# Reading an antibody interface, one swap at a time

The target is a NUDIX hydrolase from Deinococcus, and the binder is an antibody Fv made of two chains, VH and VL. No one has measured any of this: the structures come from modelling, and every statement about binding is a prediction.

Target: MASPASSREASAGAASSAAPTPGAGGVVLDAAGQVLLVRYRSGAWAFPKGHVEVGETFAQTAVREVHEETGVTATPLAPLPDTRYTNDRGEARVIHWFVMRAAPTDPVAAPTALEDTFAEGGFFPAEQAAGMLTYPEDQQLLRAALALTSGVNSR

Starting design: VH: QVQLQQSGAEVMKPGASVKISCKGTGYTSTNYKTEWVKQRPGHGLERIGEISSNSGSTNYNEKFRGKATFTADKSSKTAYMQLSSLTSEDSAVYYCARLGSGPGGLGYWGQGTSVTVSS VL: DVLMTQTPLSLPVSLGDQASISCRSSQSLVDDDGVTLLEWYLQKPGQSPKLLIYKVSDRASGVPDRFSGSGSGTDFTLKISRVEAEDLGVYYCFQSLKSPLTFGGGTKLEIK

Co-folded model of the target and the binder:
């Protein structure tokens, strides 16, 4: 079975001698506590993320990538644990995560414009999102994000 | 169940324009992409491009830029493709398709719309 | 554009034979997360295309296990272990990694 086991394997592929390529992303919550997810054309549901650009902090990367990939403007609230994986090309990746708040926007004026990479996306109730996420580490990130924001969301 | 229903067959004169519709039912996501595919008689499948239901953003294969124009009506869950300046090369069956539920890949396809351009 | 080349163009078989169809892409189909975005479709006469395989080797719902996909990088194969009459038609590979998304030229599976 060549393809399914090698995609986002946490801690796999430690044979690479190169430093992991950094990325950043966001677990984005709206005012109702719904969670922003994107669906890759592969069928996998995940959080938006992307590569760090020269001169960016990881928080700046997360804000930019969330906006570029989904059109959502969001503000980082707190860091979440990093995730690490080795892709099918043998490339080590580290992703720096933030729990984020979507800007309070007029629903009519807040379009979600998905980047070409993604087939679907949007905000989902947190319990539903937990069941949709493809990767176990993303499910753990969601739980951490909800724990950190339980008092903040109620404000 | 997700279904894609396309508009009926069209017989057109050279130089005319035609607009094909693709209406989706049963799909719960509000932010998806509709793919358009051409198949001339005796030929293979050729992807024309796609349109996002939410933003209206389009991506065309360069071969079809200026030939095909996509629009969408979010409230009716209907995507449209207009073909302009028709020639015999545009005589084909045209399909719409969307990503299927659960597994990856284009799991939902319309029944196809035949366009025949004759003088 | 990513060019998808299928061989053979026509594959005559007897029922019960094994069939093998090749697809080669002009560039790697592996995305940033290590997923290979290669799919196979079957179009039976008079019908819309139907998804058979996604992610190189994963069968779509309802697809019999006599269909198997394999390959990596740029070189992919669809195998049918025992051809049945319902398997006849045209098979297409498809890459969904890079716009414009592209099909292979097709392989017609037909009776000798």
């Amino acid at each position: 079975m060549a393809s399914p086991a090698s995609s986002r394997e946490a801690s796999a592929g430690a044979a690479s001698s190169a430093a992991p390529t950094p990325g950043a992303g966001g677990v984005v919550l709206d005012a109702a506590g719904q969670v922003l997810l994107v669906r890759y054309r592969s069928g996998a549901w995940a959080f938006p993320k992307g590569h760090v650009e020269v001169g960016e902090t990881f928080a700046q990367t997360a804000v930019r990538e969330v906006h570029e990939e989904t059109g959502v403007t969001a503000t980082p609230l707190a860091p979440l644990p990093d995730t690490r994986y080795t892709n099918d090309r043998g490339e080590a990746r580290v992703i720096h995560w933030f729990v984020m708040r979507a800007a309070p926007t007029d629903p009519v004026a807040a379009p979600t414009a998905l980047e070409d990479t993604f087939a679907e996306g949007g905000f989902f109730p947190a319990e539903q999102a937990a069941g949709m996420l493809t990767y176990p580490e993303d499910q753990q990130l969601l739980r951490a994000a909800l724990a950190l924001t339980s008092g903040v969301n109620s404000r | 169940q997700v279904q894609l229903q396309q508009s009926g067959a069209e017989v057109m004169k050279p130089g005319a324009s035609v607009k094909i519709s693709c209406k989706g039912t049963g799909y719960t996501s509000t932010n998806y992409k509709t793919e358009w595919v051409k198949q001339r008689p005796g030929h293979g499948l050729e992807r024309i491009g796609e349109i996002s239901s939410n933003s209206g953003s389009t991506n065309y294969n360069e071969k079809f830029r200026g030939k095909a124009t996509f629009t969408a009506d979010k409230s009716s869950k209907t995507a449209y493709m207009q073909l302009s300046s028709l020639t015999s090369e545009d005589s084909a069956v045209y399909y719409c398709a969307r990503l299927g539920s659960g597994p990856g890949g284009l799991g939902y396809w319309g029944q196809g719309t035949s366009v025949t351009v004759s003088s | 554009d990513v060019l998808m080349t299928q061989t053979p163009l026509s594959l005559p078989v007897s029922l019960g034979d094994q069939a093998s169809i090749s697809c080669r892409s002009s560039q790697s189909l592996v995305d940033d997360d290590g997923v290979t975005l290669l799919e196979w479709y079957l179009q039976k006469p008079g019908q819309s295309p139907k998804l058979l395989i996604y992610k190189v080797s994963d069968r779509a719902s309802g697809v019999p296990d006599r269909f198997s996909g394999s390959g990596s990088g740029t070189d992919f194969t669809l195998k049918i272990s025992r051809v049945e009459a319902e398997d006849l038609g045209v098979y297409y590979c498809f890459q969904s990694l890079k716009s414009p998304l592209t099909f292979g030229g097709g392989t017609k599976l037909e009776i000798k």

Residues are numbered straight along each chain, not by an antibody scheme. This first template has no dependable placement on the target: the model does not settle how it sits, so no contact can be trusted yet. Each mutant is compared with the current template, and a mutant predicted to bind better becomes the next one.

## VH Y32D with VL D32G

Problem: Y32 sits in CDR-H1 and D32 in CDR-L1, neither with a contact that can be read reliably. What happens when the first trades an aromatic ring for a negative charge and the second loses its charge and side chain?

Solution: The mutant is predicted to weaken binding, so the template stays. The new residues are not reliably placed either, and the two swaps cannot be told apart.

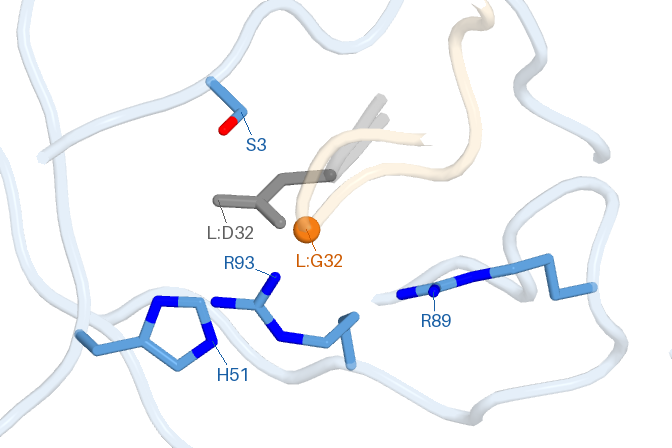
Close-up of VL D32G, with the old side chain gray, the new one orange and target residues S3, H51, R89 and R93 blue. These views use one predicted model apiece and draw its polar contacts as dashes; some don't hold up in repeat predictions, and the text doesn't count them.

## VL D33K

Problem: The next residue in CDR-L1, D33, is also unsettled in the model. Does its negative charge matter enough that a positive one would hurt?

Solution: Binding is predicted to weaken, and the template is unchanged. With K33 no better placed, contacts cannot explain the loss; the reversed charge is a plausible cause.

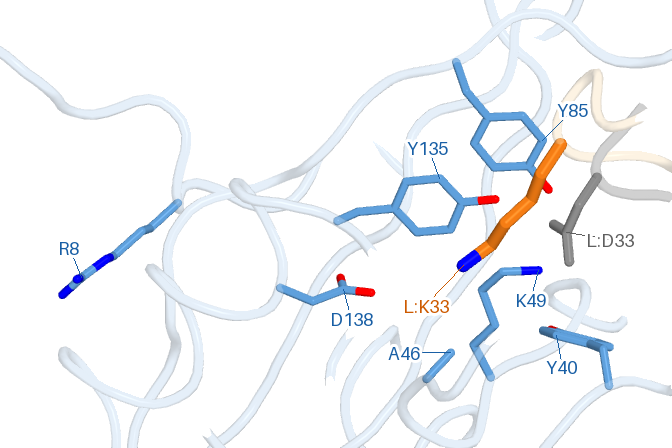
Close-up of VL D33K, with target residues R8, Y40, A46, K49, Y85, Y135 and D138 drawn.

## VL K55R

Problem: K55 is in CDR-L2, again without a trustworthy contact. Arginine keeps the positive charge but carries a bulkier end group. Is that a harmless exchange?

Solution: It is not, by this prediction: the swap is expected to weaken binding, and the template remains. Keeping the charge is not enough, but the model shows no contact that says why.

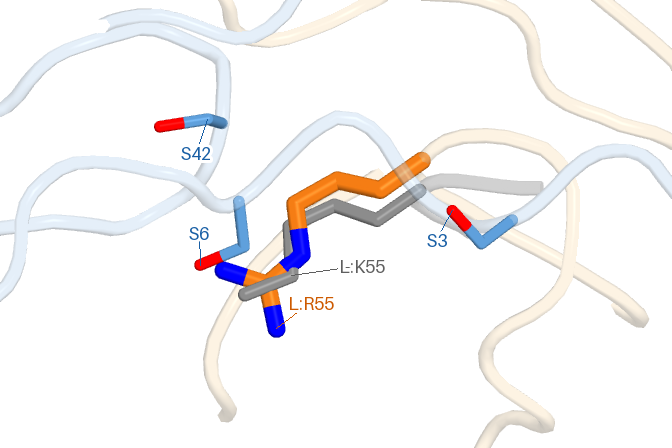
Close-up of VL K55R, with target residues S3, S6 and S42 drawn.

## VH G102W

Problem: G102 lies in CDR-H3 and has no side chain, and its surroundings are unresolved. Would tryptophan, the largest side chain of all, find something to hold?

Solution: The mutant is predicted to weaken binding, and the template stands. W102 gains no dependable contact; its bulk may simply not fit.

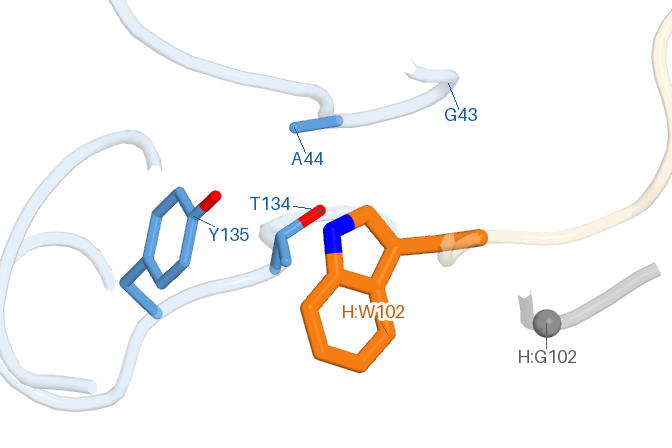
Close-up of VH G102W, the old binder laid onto the new pose, with target residues G43, A44, T134 and Y135 drawn.

## VH K33Y with VH S101D

Problem: K33 in CDR-H1 becomes an aromatic residue, while S101 in CDR-H3 becomes a negative one. Neither original residue has a contact to rely on. Does the pair help?

Solution: Weaker binding is predicted, and the template is kept. Neither new residue is placed dependably, so the contacts give no reason and neither swap can be blamed alone.

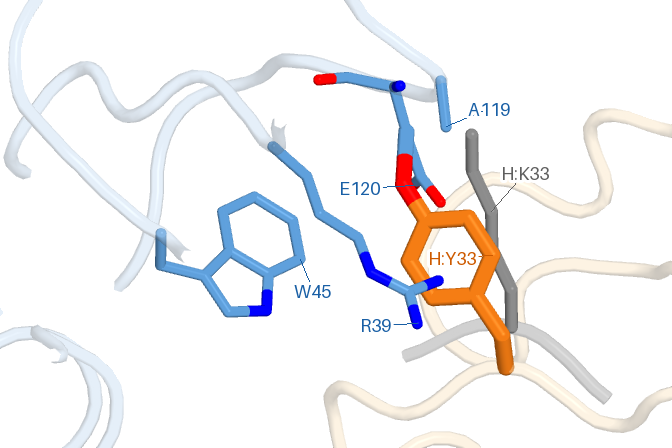
Close-up of VH K33Y, the old binder laid onto the new pose, with target residues R39, W45, A119 and E120 drawn.

## VL D32S

Problem: Here D32 of CDR-L1 changes by itself, to a small polar serine. Its contacts are still unresolved. Can serine stand in for aspartate?

Solution: This swap, too, is predicted to weaken binding, leaving the template as it was. S32 is not settled by the model. Serine and the earlier glycine both lack aspartate's negative charge, so that charge may be useful here.

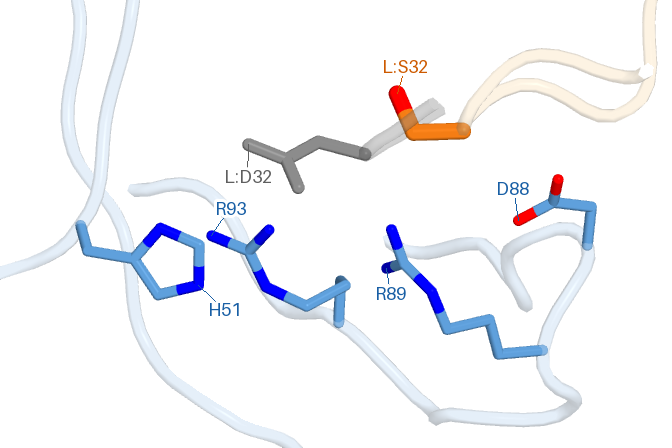
Close-up of VL D32S, with target residues H51, D88, R89 and R93 drawn.

## VH S55G with VL L101I

Problem: S55 in CDR-H2 loses its side chain, and L101 in CDR-L3 becomes its close relative isoleucine. The template shows no reliable contact for either. Do such mild changes register?

Solution: The mutant is predicted to leave binding about the same, and the template is retained. G55 makes no lasting contact and I101 only grazes the target's R41, which fits the small effect.

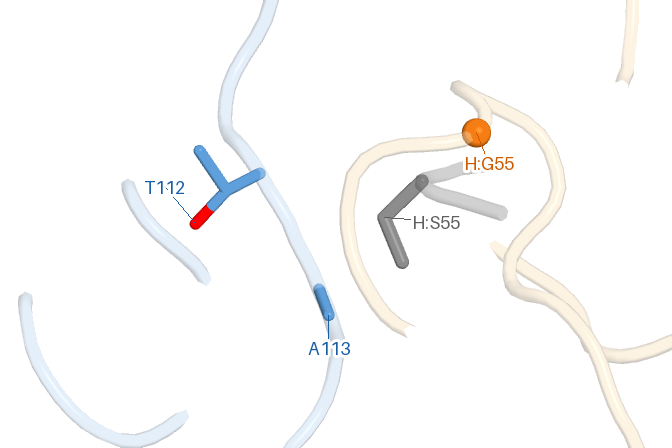
Close-up of VH S55G, with target residues T112 and A113 drawn.

## VL S57F

Problem: S57, in CDR-L2, is small and polar, with no settled contact. Does a large aromatic ring give this loop a grip?

Solution: Predicted binding is essentially unchanged, so the template does not move. F57 has no dependable contact, and the model offers no sign that the ring is used.

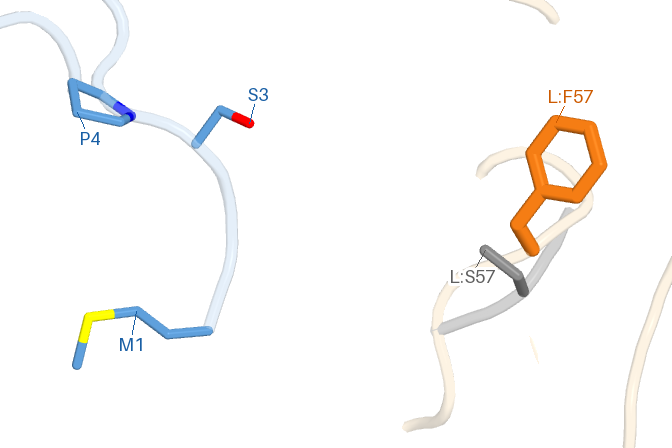
Close-up of VL S57F, with target residues M1, S3 and P4 drawn.

## VL S99F

Problem: S99 is in CDR-L3, and its contacts are as uncertain as the others. The swap is again serine to phenylalanine, in a different loop. Does location change the answer?

Solution: This mutant is predicted to strengthen binding by a large margin and becomes the template. F99 now rests against the target's R41 and D116. A likely reason is that the larger, nonpolar ring offers surface that serine lacks.

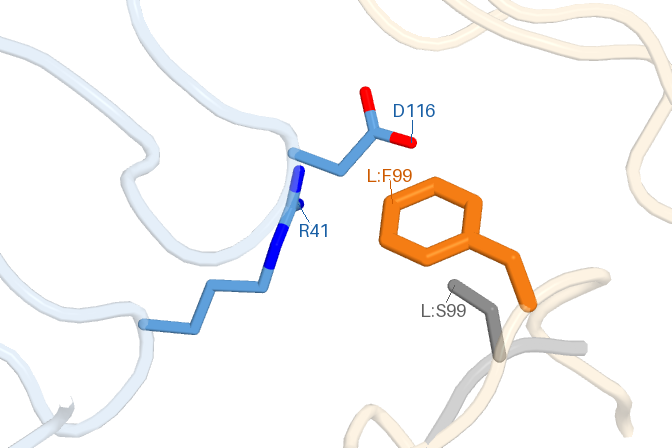
Close-up of VL S99F, with target residues R41 and D116 drawn.

## VH L99F

Problem: In the new template, L99 of CDR-H3 lies against R39 and A119 of the target. Is an aromatic ring better than leucine here?

Solution: Binding is predicted to stay about level, so the template keeps L99. F99 lies against R41 and A119 instead. Elsewhere, the backbones of VH G105 and R41 pair up and VL D32's backbone hydrogen-bonds to N87, while VH Y32 loses E120 and VL D32 loses H51. One nonpolar side chain probably replaces another, with gains and losses in balance.

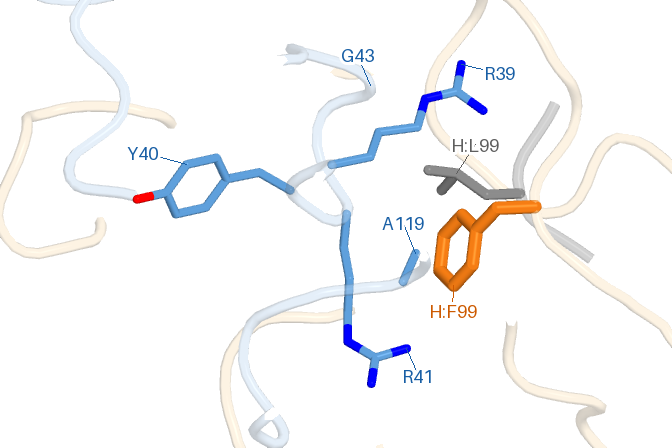
Close-up of VH L99F, with target residues R39, Y40, R41, G43 and A119 drawn.

## VH L99F with VH P103S

Problem: The same L99F swap returns, now with P103S in the same loop. L99 touches R39 and A119, and P103's backbone hydrogen-bonds to R39. Does the second swap add anything?

Solution: The double mutant is predicted to strengthen binding and becomes the template. F99 again meets R41 and A119, S103 keeps the backbone bond to R39, and G102 loses its own. Since L99F alone changes little, P103S seems to matter, at least beside F99, but the contacts do not show how.

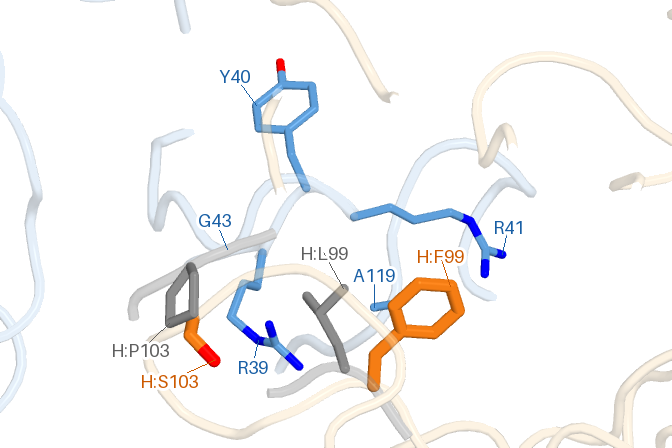
Close-up of VH L99F and P103S, with target residues R39, Y40, R41, G43 and A119 drawn.

## VH S52L

Problem: S52 of CDR-H2 has no lasting contact with the target. What might a greasy leucine do there?

Solution: The swap is predicted to strengthen binding, and the template now carries L52. It settles against A113 and L114, a nonpolar match that probably helps. The VH T30 backbone also pairs with G121's, N31 hydrogen-bonds to A113's backbone, and VL S96's backbone bonds to R41. In exchange, VH K33 loses a bond to L114's backbone, and E35 and E50 lose salt bridges with R41.

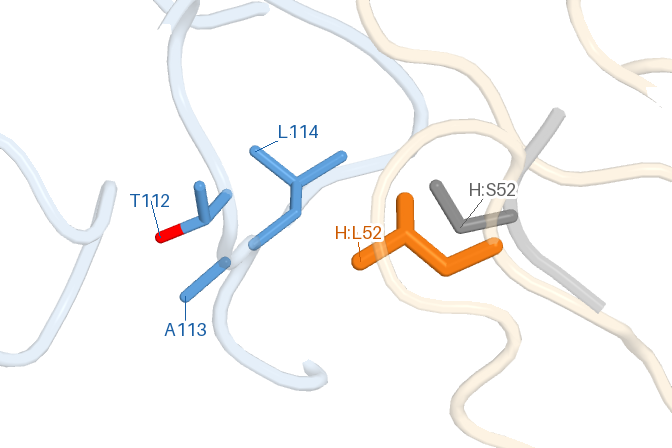
Close-up of VH S52L, with target residues T112, A113 and L114 drawn.

## VH G104S with VL E39Q

Problem: G104 in CDR-H3 pairs backbone to backbone with the target's S42, while E39 in CDR-L1 only grazes R41. One swap adds a small side chain; the other removes a negative charge. Is either tolerated?

Solution: Together they are predicted to weaken binding greatly, so the template holds. S104 touches S42 without the backbone pairing, and Q39 makes no lasting contact. The E35 and E50 salt bridges with R41 return, but T30, N31 and G105 of VH lose bonds. Losing backbone pairing may contribute, though the swaps cannot be separated.

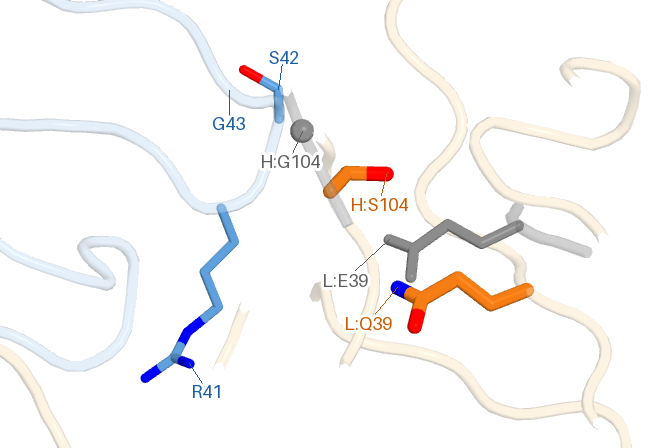
Close-up of VH G104S and VL E39Q, with target residues R41, S42 and G43 drawn.

## VH N31K

Problem: N31 in CDR-H1 uses its side chain to hydrogen-bond to A113's backbone, and its own backbone pairs with G121's. Can a longer, positively charged lysine take over?

Solution: A large weakening of binding is predicted, and N31 remains in the template. K31 keeps the G121 pairing but not the A113 bond, a loss that may well matter. Bonds from VH T30 and from VL D33 and S96 also disappear, even as the E35 and E50 salt bridges return.

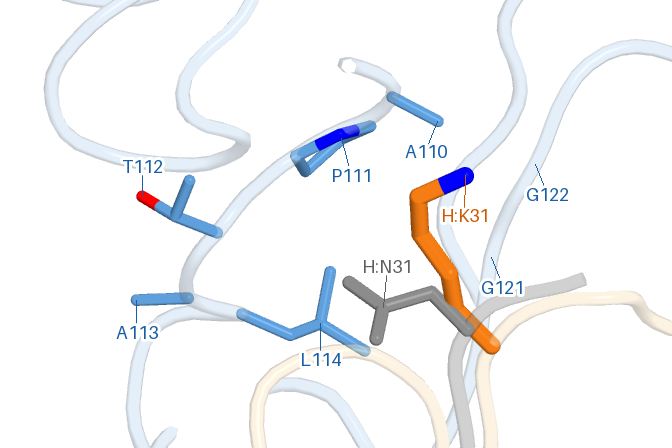
Close-up of VH N31K, with target residues A110, P111, T112, A113, L114, G121 and G122 drawn.

## VH G100M

Problem: G100 in CDR-H3 makes only slight contact with the target's R39. Could methionine's flexible, nonpolar chain turn that into a real one?

Solution: Binding is predicted to weaken greatly, and the template keeps its glycine. M100 has no dependable placement, perhaps because the added bulk is hard to accommodate.

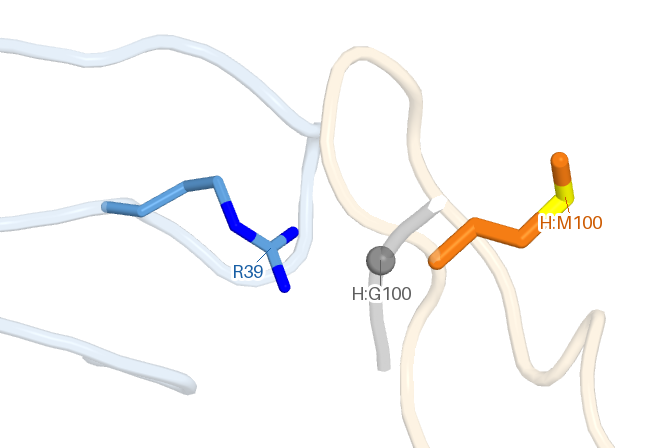
Close-up of VH G100M, with target residue R39 drawn.

## VL F99L

Problem: F99 in CDR-L3 lies against D116 in the present template. Does this spot need an aromatic ring, or just a nonpolar side chain?

Solution: Predicted binding is about the same, and the template keeps F99. L99 also lies against D116, so nonpolar bulk probably suffices. Bonds from VH T30 and from VL D33 and L97 are lost without a clear predicted cost.

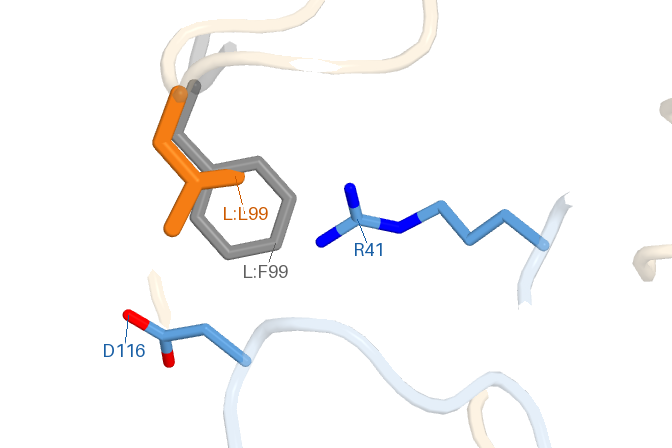
Close-up of VL F99L, with target residues R41 and D116 drawn.

## VH K33L with VH S101R

Problem: K33 in CDR-H1 lies against L114, hydrogen-bonds through its side chain to the backbones of E115 and F118, and pairs by backbone with A119, despite sitting near the like-charged R41. S101 in CDR-H3 only grazes R39. Would leucine and arginine do better?

Solution: The pair is predicted to weaken binding greatly, leaving the template intact. Neither new residue is reliably placed. Leucine's side chain cannot hydrogen-bond as lysine's does, a likely part of the loss, but S101R may share the blame.

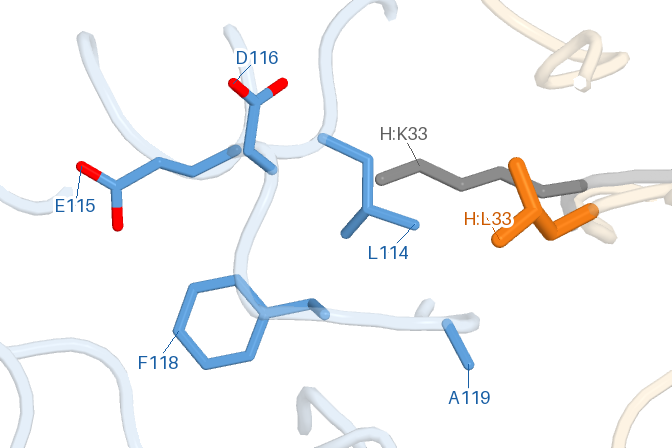
Close-up of VH K33L, the variant laid onto the earlier design's pose, with target residues L114, E115, D116, F118 and A119 drawn.

## The final template

The best design carries VL S99F and VH L99F, P103S and S52L. It is predicted to bind far more strongly than the starting design, and its modelled placement is now confident.

Final design: VH: QVQLQQSGAEVMKPGASVKISCKGTGYTSTNYKTEWVKQRPGHGLERIGEILSNSGSTNYNEKFRGKATFTADKSSKTAYMQLSSLTSEDSAVYYCARFGSGSGGLGYWGQGTSVTVSS VL: DVLMTQTPLSLPVSLGDQASISCRSSQSLVDDDGVTLLEWYLQKPGQSPKLLIYKVSDRASGVPDRFSGSGSGTDFTLKISRVEAEDLGVYYCFQSLKFPLTFGGGTKLEIK

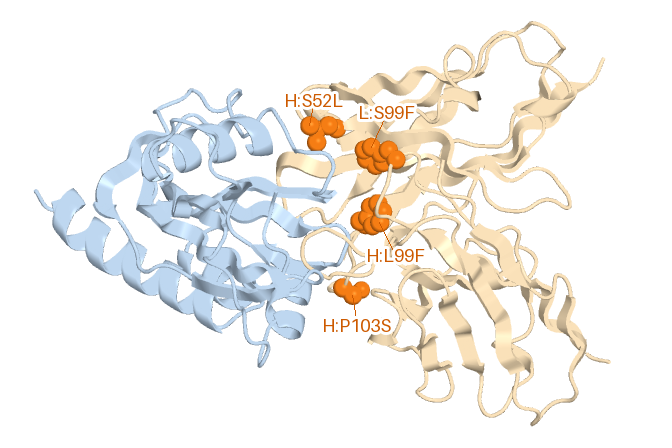
The whole final complex, with the target pale blue, the binder pale orange and the side chains that differ from the start shown as orange spheres.

## What this target wants from a binder

The predictions favor nonpolar side chains at three places: VH 52 against A113 and L114, VH 99 against R41 and A119, and VL 99 against D116. Leucine and phenylalanine score as near equals at both 99 positions, so nonpolar bulk seems to matter more than aromaticity.

Around these, they favor polar and charged partners. In CDR-H1, N31 should stay, since lysine loses its side-chain bond; K33 is probably worth keeping, though both its replacements came with changes at S101. In CDR-L1, D32 forms a salt bridge with the target's R89 and D33 hydrogen-bonds to Y85, so the negative charges look worth preserving. VL K55, which rests on S42, also fares better than arginine.

CDR-H3 favors small residues: avoid bulk at G100 and G102, and treat G104 with care, since its only test was a paired one. Serine at 103 looks useful beside F99. VL S57 seems tolerant, but a large side chain there earns nothing. Finally, a new salt bridge is not proof of progress: those from VH E35 and E50 to R41 vanish in a mutant predicted to improve and return in two predicted to be much worse.